A nanobody against a YceI-like lipid-binding protein

The target is a lipid/polyisoprenoid-binding YceI-like domain-containing protein from Actinomycetes.

Target sequence: MNTTGSNATAIPRLGHYTIDTSRSSIAFTSRHFFNLLPVHGTFGIRAGTVEVAEPLSESSVRVEVDAGSISSGNEQRDAAVRSAKFLDTDRRPLFTFVSERVDTTTVSGTLTACGVERPVSLSIVRSEVAEETFTVRATARIDRTDFGITAARAMAGRVLDLTLEATCVRR

Starting nanobody (VHH), numbered sequentially along the chain: QVQLVESGGGLVQPRGSLRLSCAASGFTVSSAWMSWYRQAPGKEREMVSTIEPYVDNANYSDSVKGRFTISRDNAKNTVYLHMNSLKPEDTAVYYCNAYFKNRNPWGQGTQVTVSS

A model of the two together, with the target as the first chain:
Amino acid sequence: MNTTGSNATAIPRLGHYTIDTSRSSIAFTSRHFFNLLPVHGTFGIRAGTVEVAEPLSESSVRVEVDAGSISSGNEQRDAAVRSAKFLDTDRRPLFTFVSERVDTTTVSGTLTACGVERPVSLSIVRSEVAEETFTVRATARIDRTDFGITAARAMAGRVLDLTLEATCVRR
Amino acid sequence: QVQLVESGGGLVQPRGSLRLSCAASGFTVSSAWMSWYRQAPGKEREMVSTIEPYVDNANYSDSVKGRFTISRDNAKNTVYLHMNSLKPEDTAVYYCNAYFKNRNPWGQGTQVTVSS
């Protein structure tokens, strides 16, 4: 029985983990620039790995996000987001994150989206560690214009608040 | 020292085939994410294919799906890109890339030219 719940500093067993994509997701929230009409949605994780090492700073994370998996509860909007004027998912099917620095509260690295690479920092806000798995919740804030995603600027907010939920299984 | 060396590029006719090789040293390809990218003149570098460590879970850009296959030969510590049904728009410098232990090395590239 868990009496305290998870905390952000729990460290999994050393080793190679794969992300269980069926139990993992990325949620986002965006707002119109001067409008409080938020858009909520998700992206699916295509694949990912975590190497947990000692010292923790030698750990590494790579995540492939399925850009075409956008789901915002509105199919017409989702189709527009996939289109060549926005994400162009037929040509650019993945967002890719690779870590460059890992500590107990932060995973920092490079996000590649729409052909553009930008630094992104993930804040670890919760982790639950078991013998062969761990689950992590992490957050990030992304300005989509940093990636050249400027179409629909008047229709959708510029800044996205992201929550990653990842269940990782030891190999 | 970590190194990636691409080879196998060249001039090929449309609908032809080519196999690119990426020989790795200083790390084991089986335990790394391995990728192919390409860059045509005046265009941004774009992903062609990725393959995750330890397993044959690969992904492809839509422009090459069904025509290109990424694979690795762990005994030779080498990654391949098997290219079939080549088109003039496949003309580019092709780069091998790896990701492991927070390192992201690139090769020098190999030119593929598909005649029009």

Every structure and every effect on binding described here is predicted by computation, not measured.

The first candidate carries W33K in the binder's CDR1. In the starting design, which serves as the parent sequence, W33 rests against target residues G48, T49, R62 and E64 and hydrogen-bonds to T49. Predicted binding is much weaker with lysine, and the candidate has no reliable bound pose. A thin, flexible chain probably cannot cover this stretch of strands as the broad indole ring does, even with the target's E64 nearby as a possible charge partner.

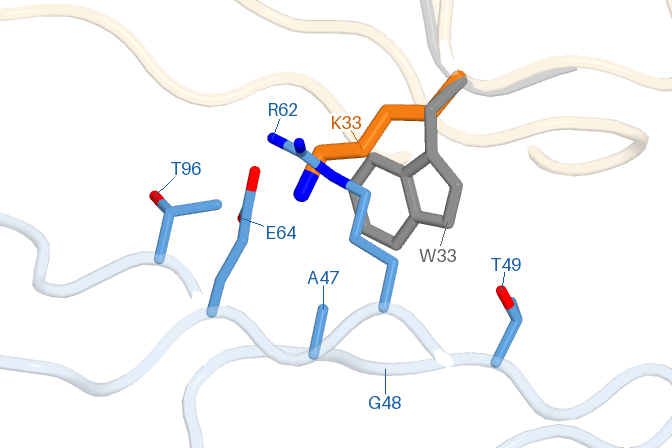
W33K laid onto the parent's pose near target G48, T49, R62 and E64, with the old side chain in gray, the new one in orange and target residues in blue. Each close-up shows one of several predicted models, with close polar atoms joined by dashes; only those that persist from model to model count as bonds in the text.

N102D changes a CDR3 asparagine that lies against target S60 and E100 and hydrogen-bonds to S99 and the backbone of S59. The edit is predicted to destabilize the complex severely, leaving no dependable placement. Aspartate has nearly the same shape, but it lacks the amide's hydrogen-bond donor and would bring a negative charge close to the target's E100. Either could account for the loss.

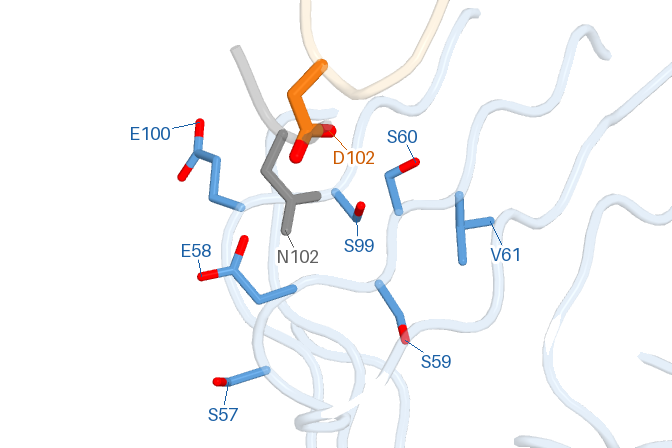
N102D with target S59, S60, S99 and E100.

In CDR2, Y54W replaces a tyrosine that leans on the target's H16. This is expected to hurt badly, and the model cannot settle on a binding pose. Tryptophan is still aromatic, so its greater bulk or the missing hydroxyl may be responsible, but the contact with H16 does little to explain so large an effect.

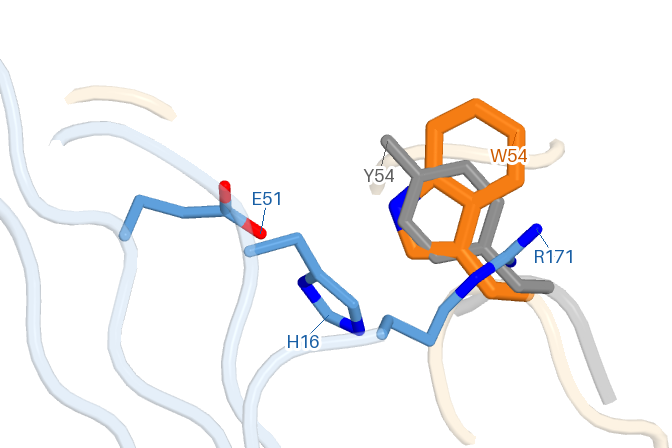
Y54W laid onto the parent's pose, with target H16, E51 and R171.

W33R puts arginine in place of the tryptophan that spans target G48, T49, R62 and E64. Predicted binding is far weaker, and the bound arrangement is uncertain. Arginine offers a flat end and hydrogen-bond donors, yet it fails as lysine does. The site seems to prefer a large neutral ring, and a positive charge may sit poorly beside the target's R62.

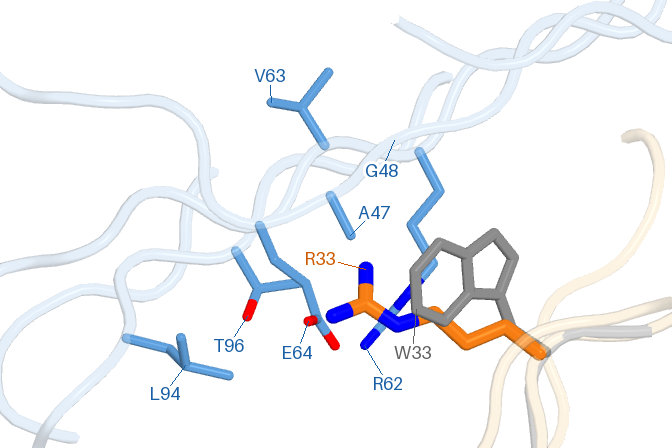
W33R laid onto the parent's pose, with target A47, G48, R62 and E64.

The next candidate is Y99I, in CDR3. The binder's Y99 lies across target S60, V61, R62 and V98, making hydrogen bonds to the backbone of V61 and to both the backbone and side chain of S99. Isoleucine is predicted to destabilize the complex greatly, and no trustworthy pose emerges. It is hydrophobic, but short and branched near the backbone, so it probably cannot cover the same surface.

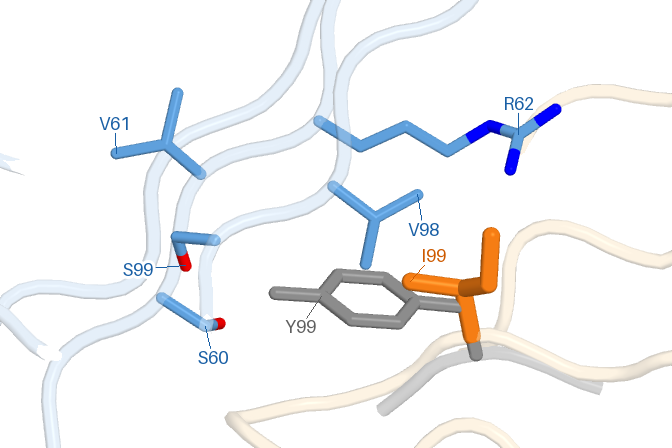
Y99I with target S60, V61, R62, V98 and S99.

Y99S exchanges the same tyrosine, with its packing from target S60 to R62 and its bonds to V61 and S99, for a small polar residue. The edit is expected to hurt a great deal, and the nanobody has no well-defined position on the target. Serine keeps a hydroxyl but holds it much closer to the backbone, likely leaving the ring's space empty.

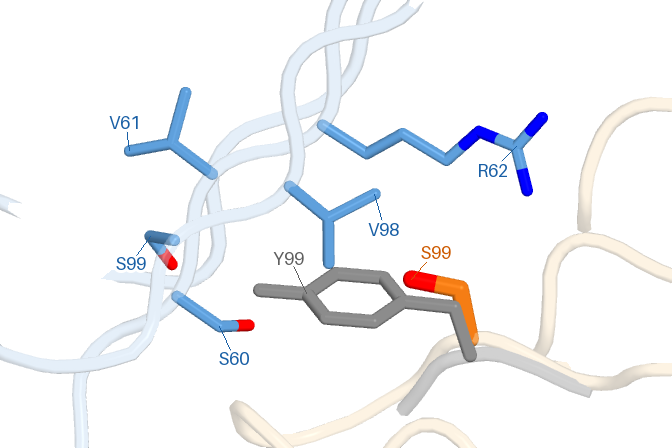
Y99S with target S60, V61, R62, V98 and S99.

With Y99L, leucine takes the place of the ring that meets target S60, V61, R62 and V98. Predicted binding is much weaker, again without a credible pose. Leucine branches farther out than isoleucine and does no better at rescuing the site. These three edits suggest that neither an aliphatic chain nor a hydroxyl alone is enough.

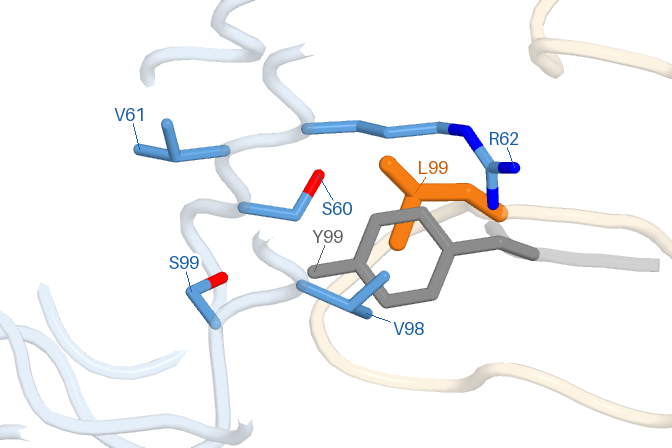
Y99L with target S60, V61, R62, V98 and S99.

K101L alters a CDR3 lysine that only grazes the target's S60. A large destabilization of the complex is predicted, and the pose becomes unreliable. Such a faint contact does not explain the result. The lysine's charge may complement acidic target residues nearby, such as E58, or the residue may help shape the loop.

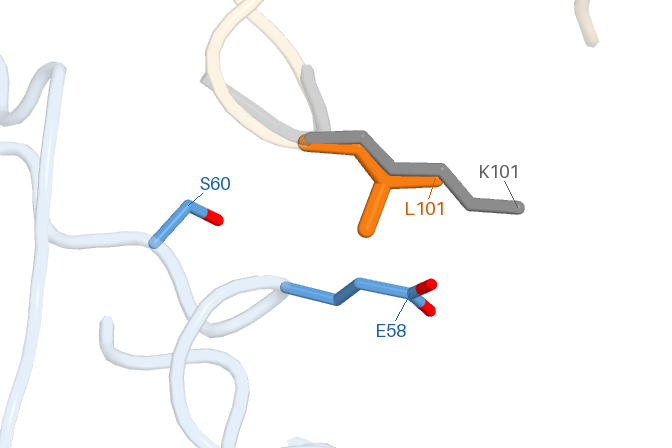
K101L laid onto the parent's pose, with target E58 and S60.

P53N edits the CDR2 proline that sits against the target's T49. With asparagine, predicted binding is far weaker and no convincing complex forms in the model. Proline restrains the backbone and presents a small nonpolar surface. A flexible polar residue gives up both, which may loosen the loop next to Y54.

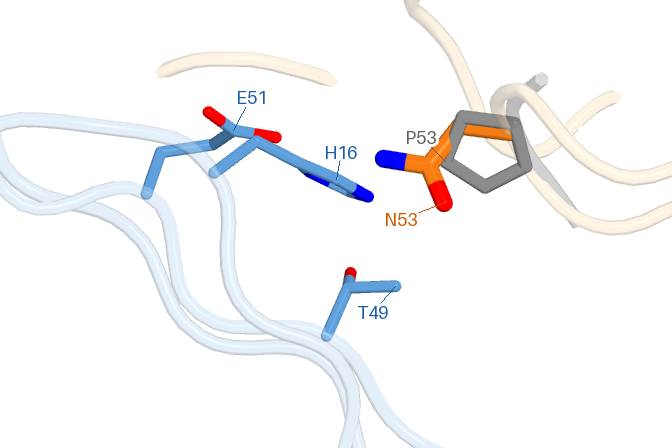
P53N laid onto the parent's pose, with target H16, T49 and E51.

One candidate combines Y54N in CDR2 with F100Y in CDR3. The binder's Y54 touches target H16, while F100 makes no consistent contact with the target. Together the edits are expected to hurt heavily, and the binding pose is left unresolved. Losing the ring against H16 is a plausible cause, but an added hydroxyl at position 100 could also disturb CDR3, and the two effects cannot be separated.

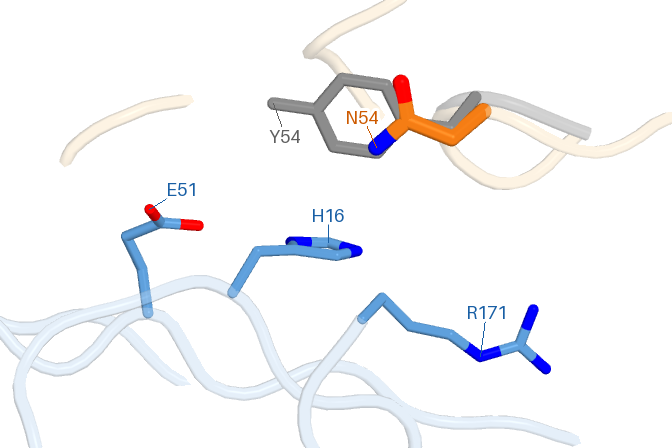
Y54N, from the candidate that also carries F100Y, with target H16, E51 and R171.

Y99F removes just the hydroxyl from the tyrosine that covers target S60, V61, R62 and V98 and hydrogen-bonds to V61 and S99. Predicted binding is stronger, and this candidate becomes the parent sequence. F99 loses the hydrogen bonds but keeps the packing and also lies against S99. Taken with the isoleucine, serine and leucine results, this points to the flat aromatic ring as the important feature. The hydroxyl's bonds may not repay the cost of taking it out of water.

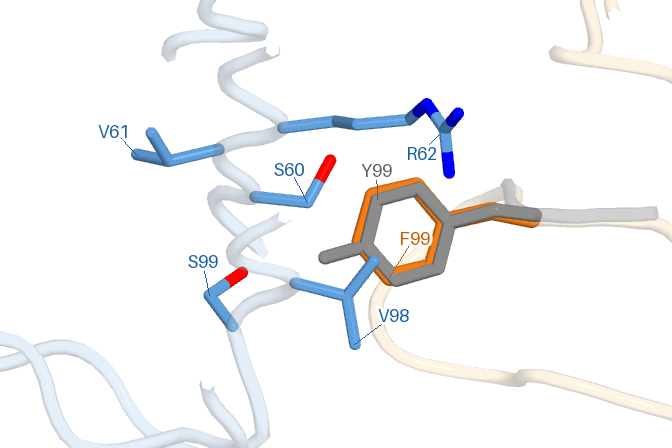
Y99F with target S60, V61, R62, V98 and S99.

S35M lengthens a CDR1 side chain that scarcely reaches the target's R62. The edit is predicted to stabilize the complex and is carried forward. M35 now packs against R62, as do the binder's W33 and F99. Methionine probably fills spare room along the arginine, whose long side chain offers a packing surface despite its charged tip.

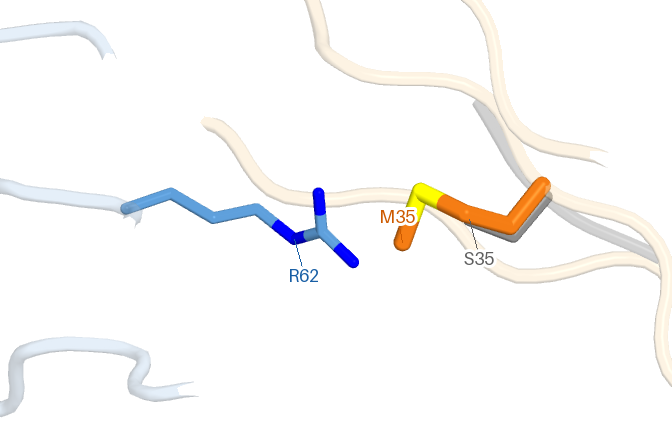
S35M with target R62.

S30R in CDR1 arrives together with N104V in CDR3. S30 has no lasting contact with the target, and N104 only brushes target V98. The pair is expected to help, so both join the parent sequence. R30 also stays out of regular contact, and V104 touches V98 just as lightly. The contacts do not explain the gain, and neither edit can be credited on its own.

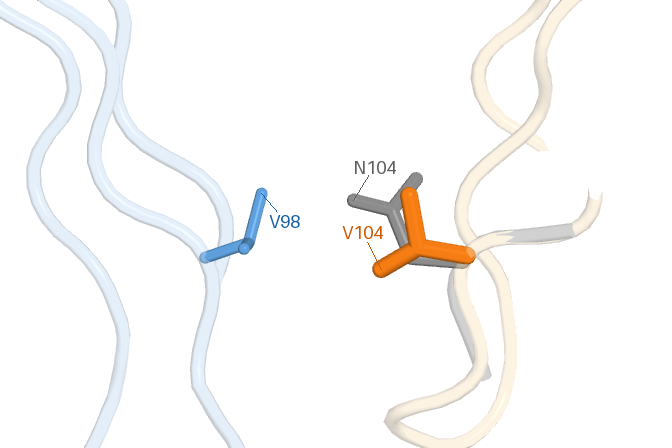
N104V, from the candidate that also carries S30R, with target V98.

N59M replaces a CDR2 asparagine that lies against target R46 and L94. With methionine, predicted binding is stronger, and the edit is kept. M59 retains that packing and reaches P93 as well, although the binder's A58 loses its backbone hydrogen bond to R46. A flexible nonpolar chain likely suits the surface formed by P93, L94 and the stem of R46 well enough to outweigh that loss.

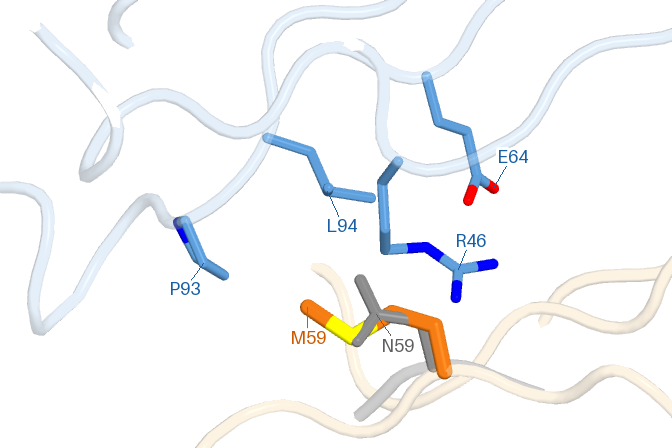
N59M with target R46, E64, P93 and L94.

M59N with F99Y restores the starting residues at both positions. In the parent sequence, M59 meets target R46, P93 and L94, and F99 meets S60, V61, R62 and V98. This candidate is predicted to destabilize the complex sharply, so the parent sequence stands. N59 hydrogen-bonds to R46 but no longer reaches P93, and Y99 regains its bonds to V61 and S99. Elsewhere, W33 loses its packing on target A47, and M35 its packing on R62. The loss cannot be divided between the edits, but it agrees with the earlier single changes and suggests that close packing is worth more here than added hydrogen bonds.

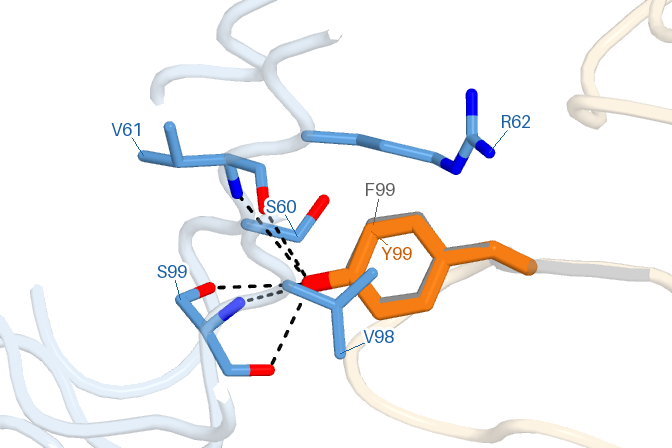
F99Y, from the candidate that also carries M59N, with target S60, V61, R62, V98 and S99.

The best design overall carries S30R, S35M, N59M, Y99F and N104V. Its predicted binding is much stronger than that of the starting nanobody, and its interface is modelled with confidence.

Final sequence: QVQLVESGGGLVQPRGSLRLSCAASGFTVRSAWMMWYRQAPGKEREMVSTIEPYVDNAMYSDSVKGRFTISRDNAKNTVYLHMNSLKPEDTAVYYCNAFFKNRVPWGQGTQVTVSS

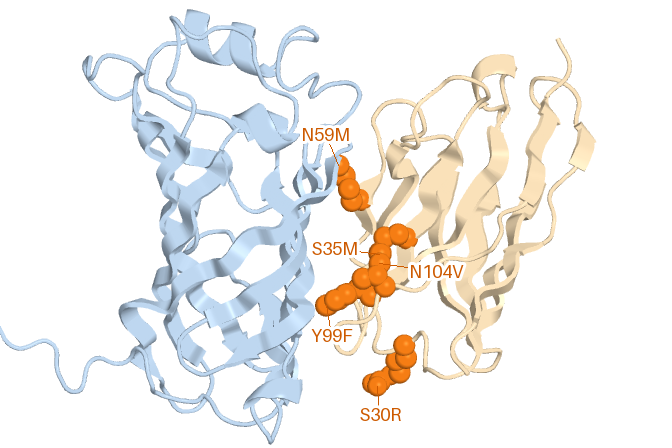
The whole final complex, with the target in pale blue, the binder in pale orange and the side chains that differ from the start as orange spheres.

Against this target, the predictions favor flat aromatic side chains on the strands around R62: tryptophan at binder position 33, covering target A47 to T49, R62 and E64, and phenylalanine at 99, covering S60 to R62 and V98. They favor methionine at 35 against R62 and at 59 against R46, P93 and L94. Position 102 does best with its neutral amide, bonded to target S59 and S99, and P53, Y54 and K101 are best left in place. R30 and V104 are supported only as a pair. The binder's T50 hydrogen bond to E64, E44 salt bridge with R92 and M47 packing on L94 are present in both the starting and final models but are untested, as is the like-charge approach of binder D62 to target D90.

The predictions disfavor a positive charge at 33, a negative charge at 102, small or aliphatic residues at 99, asparagine at 53, tryptophan at 54 and leucine at 101. At 59 and 99, they also argue against trading nonpolar packing for extra hydrogen bonds.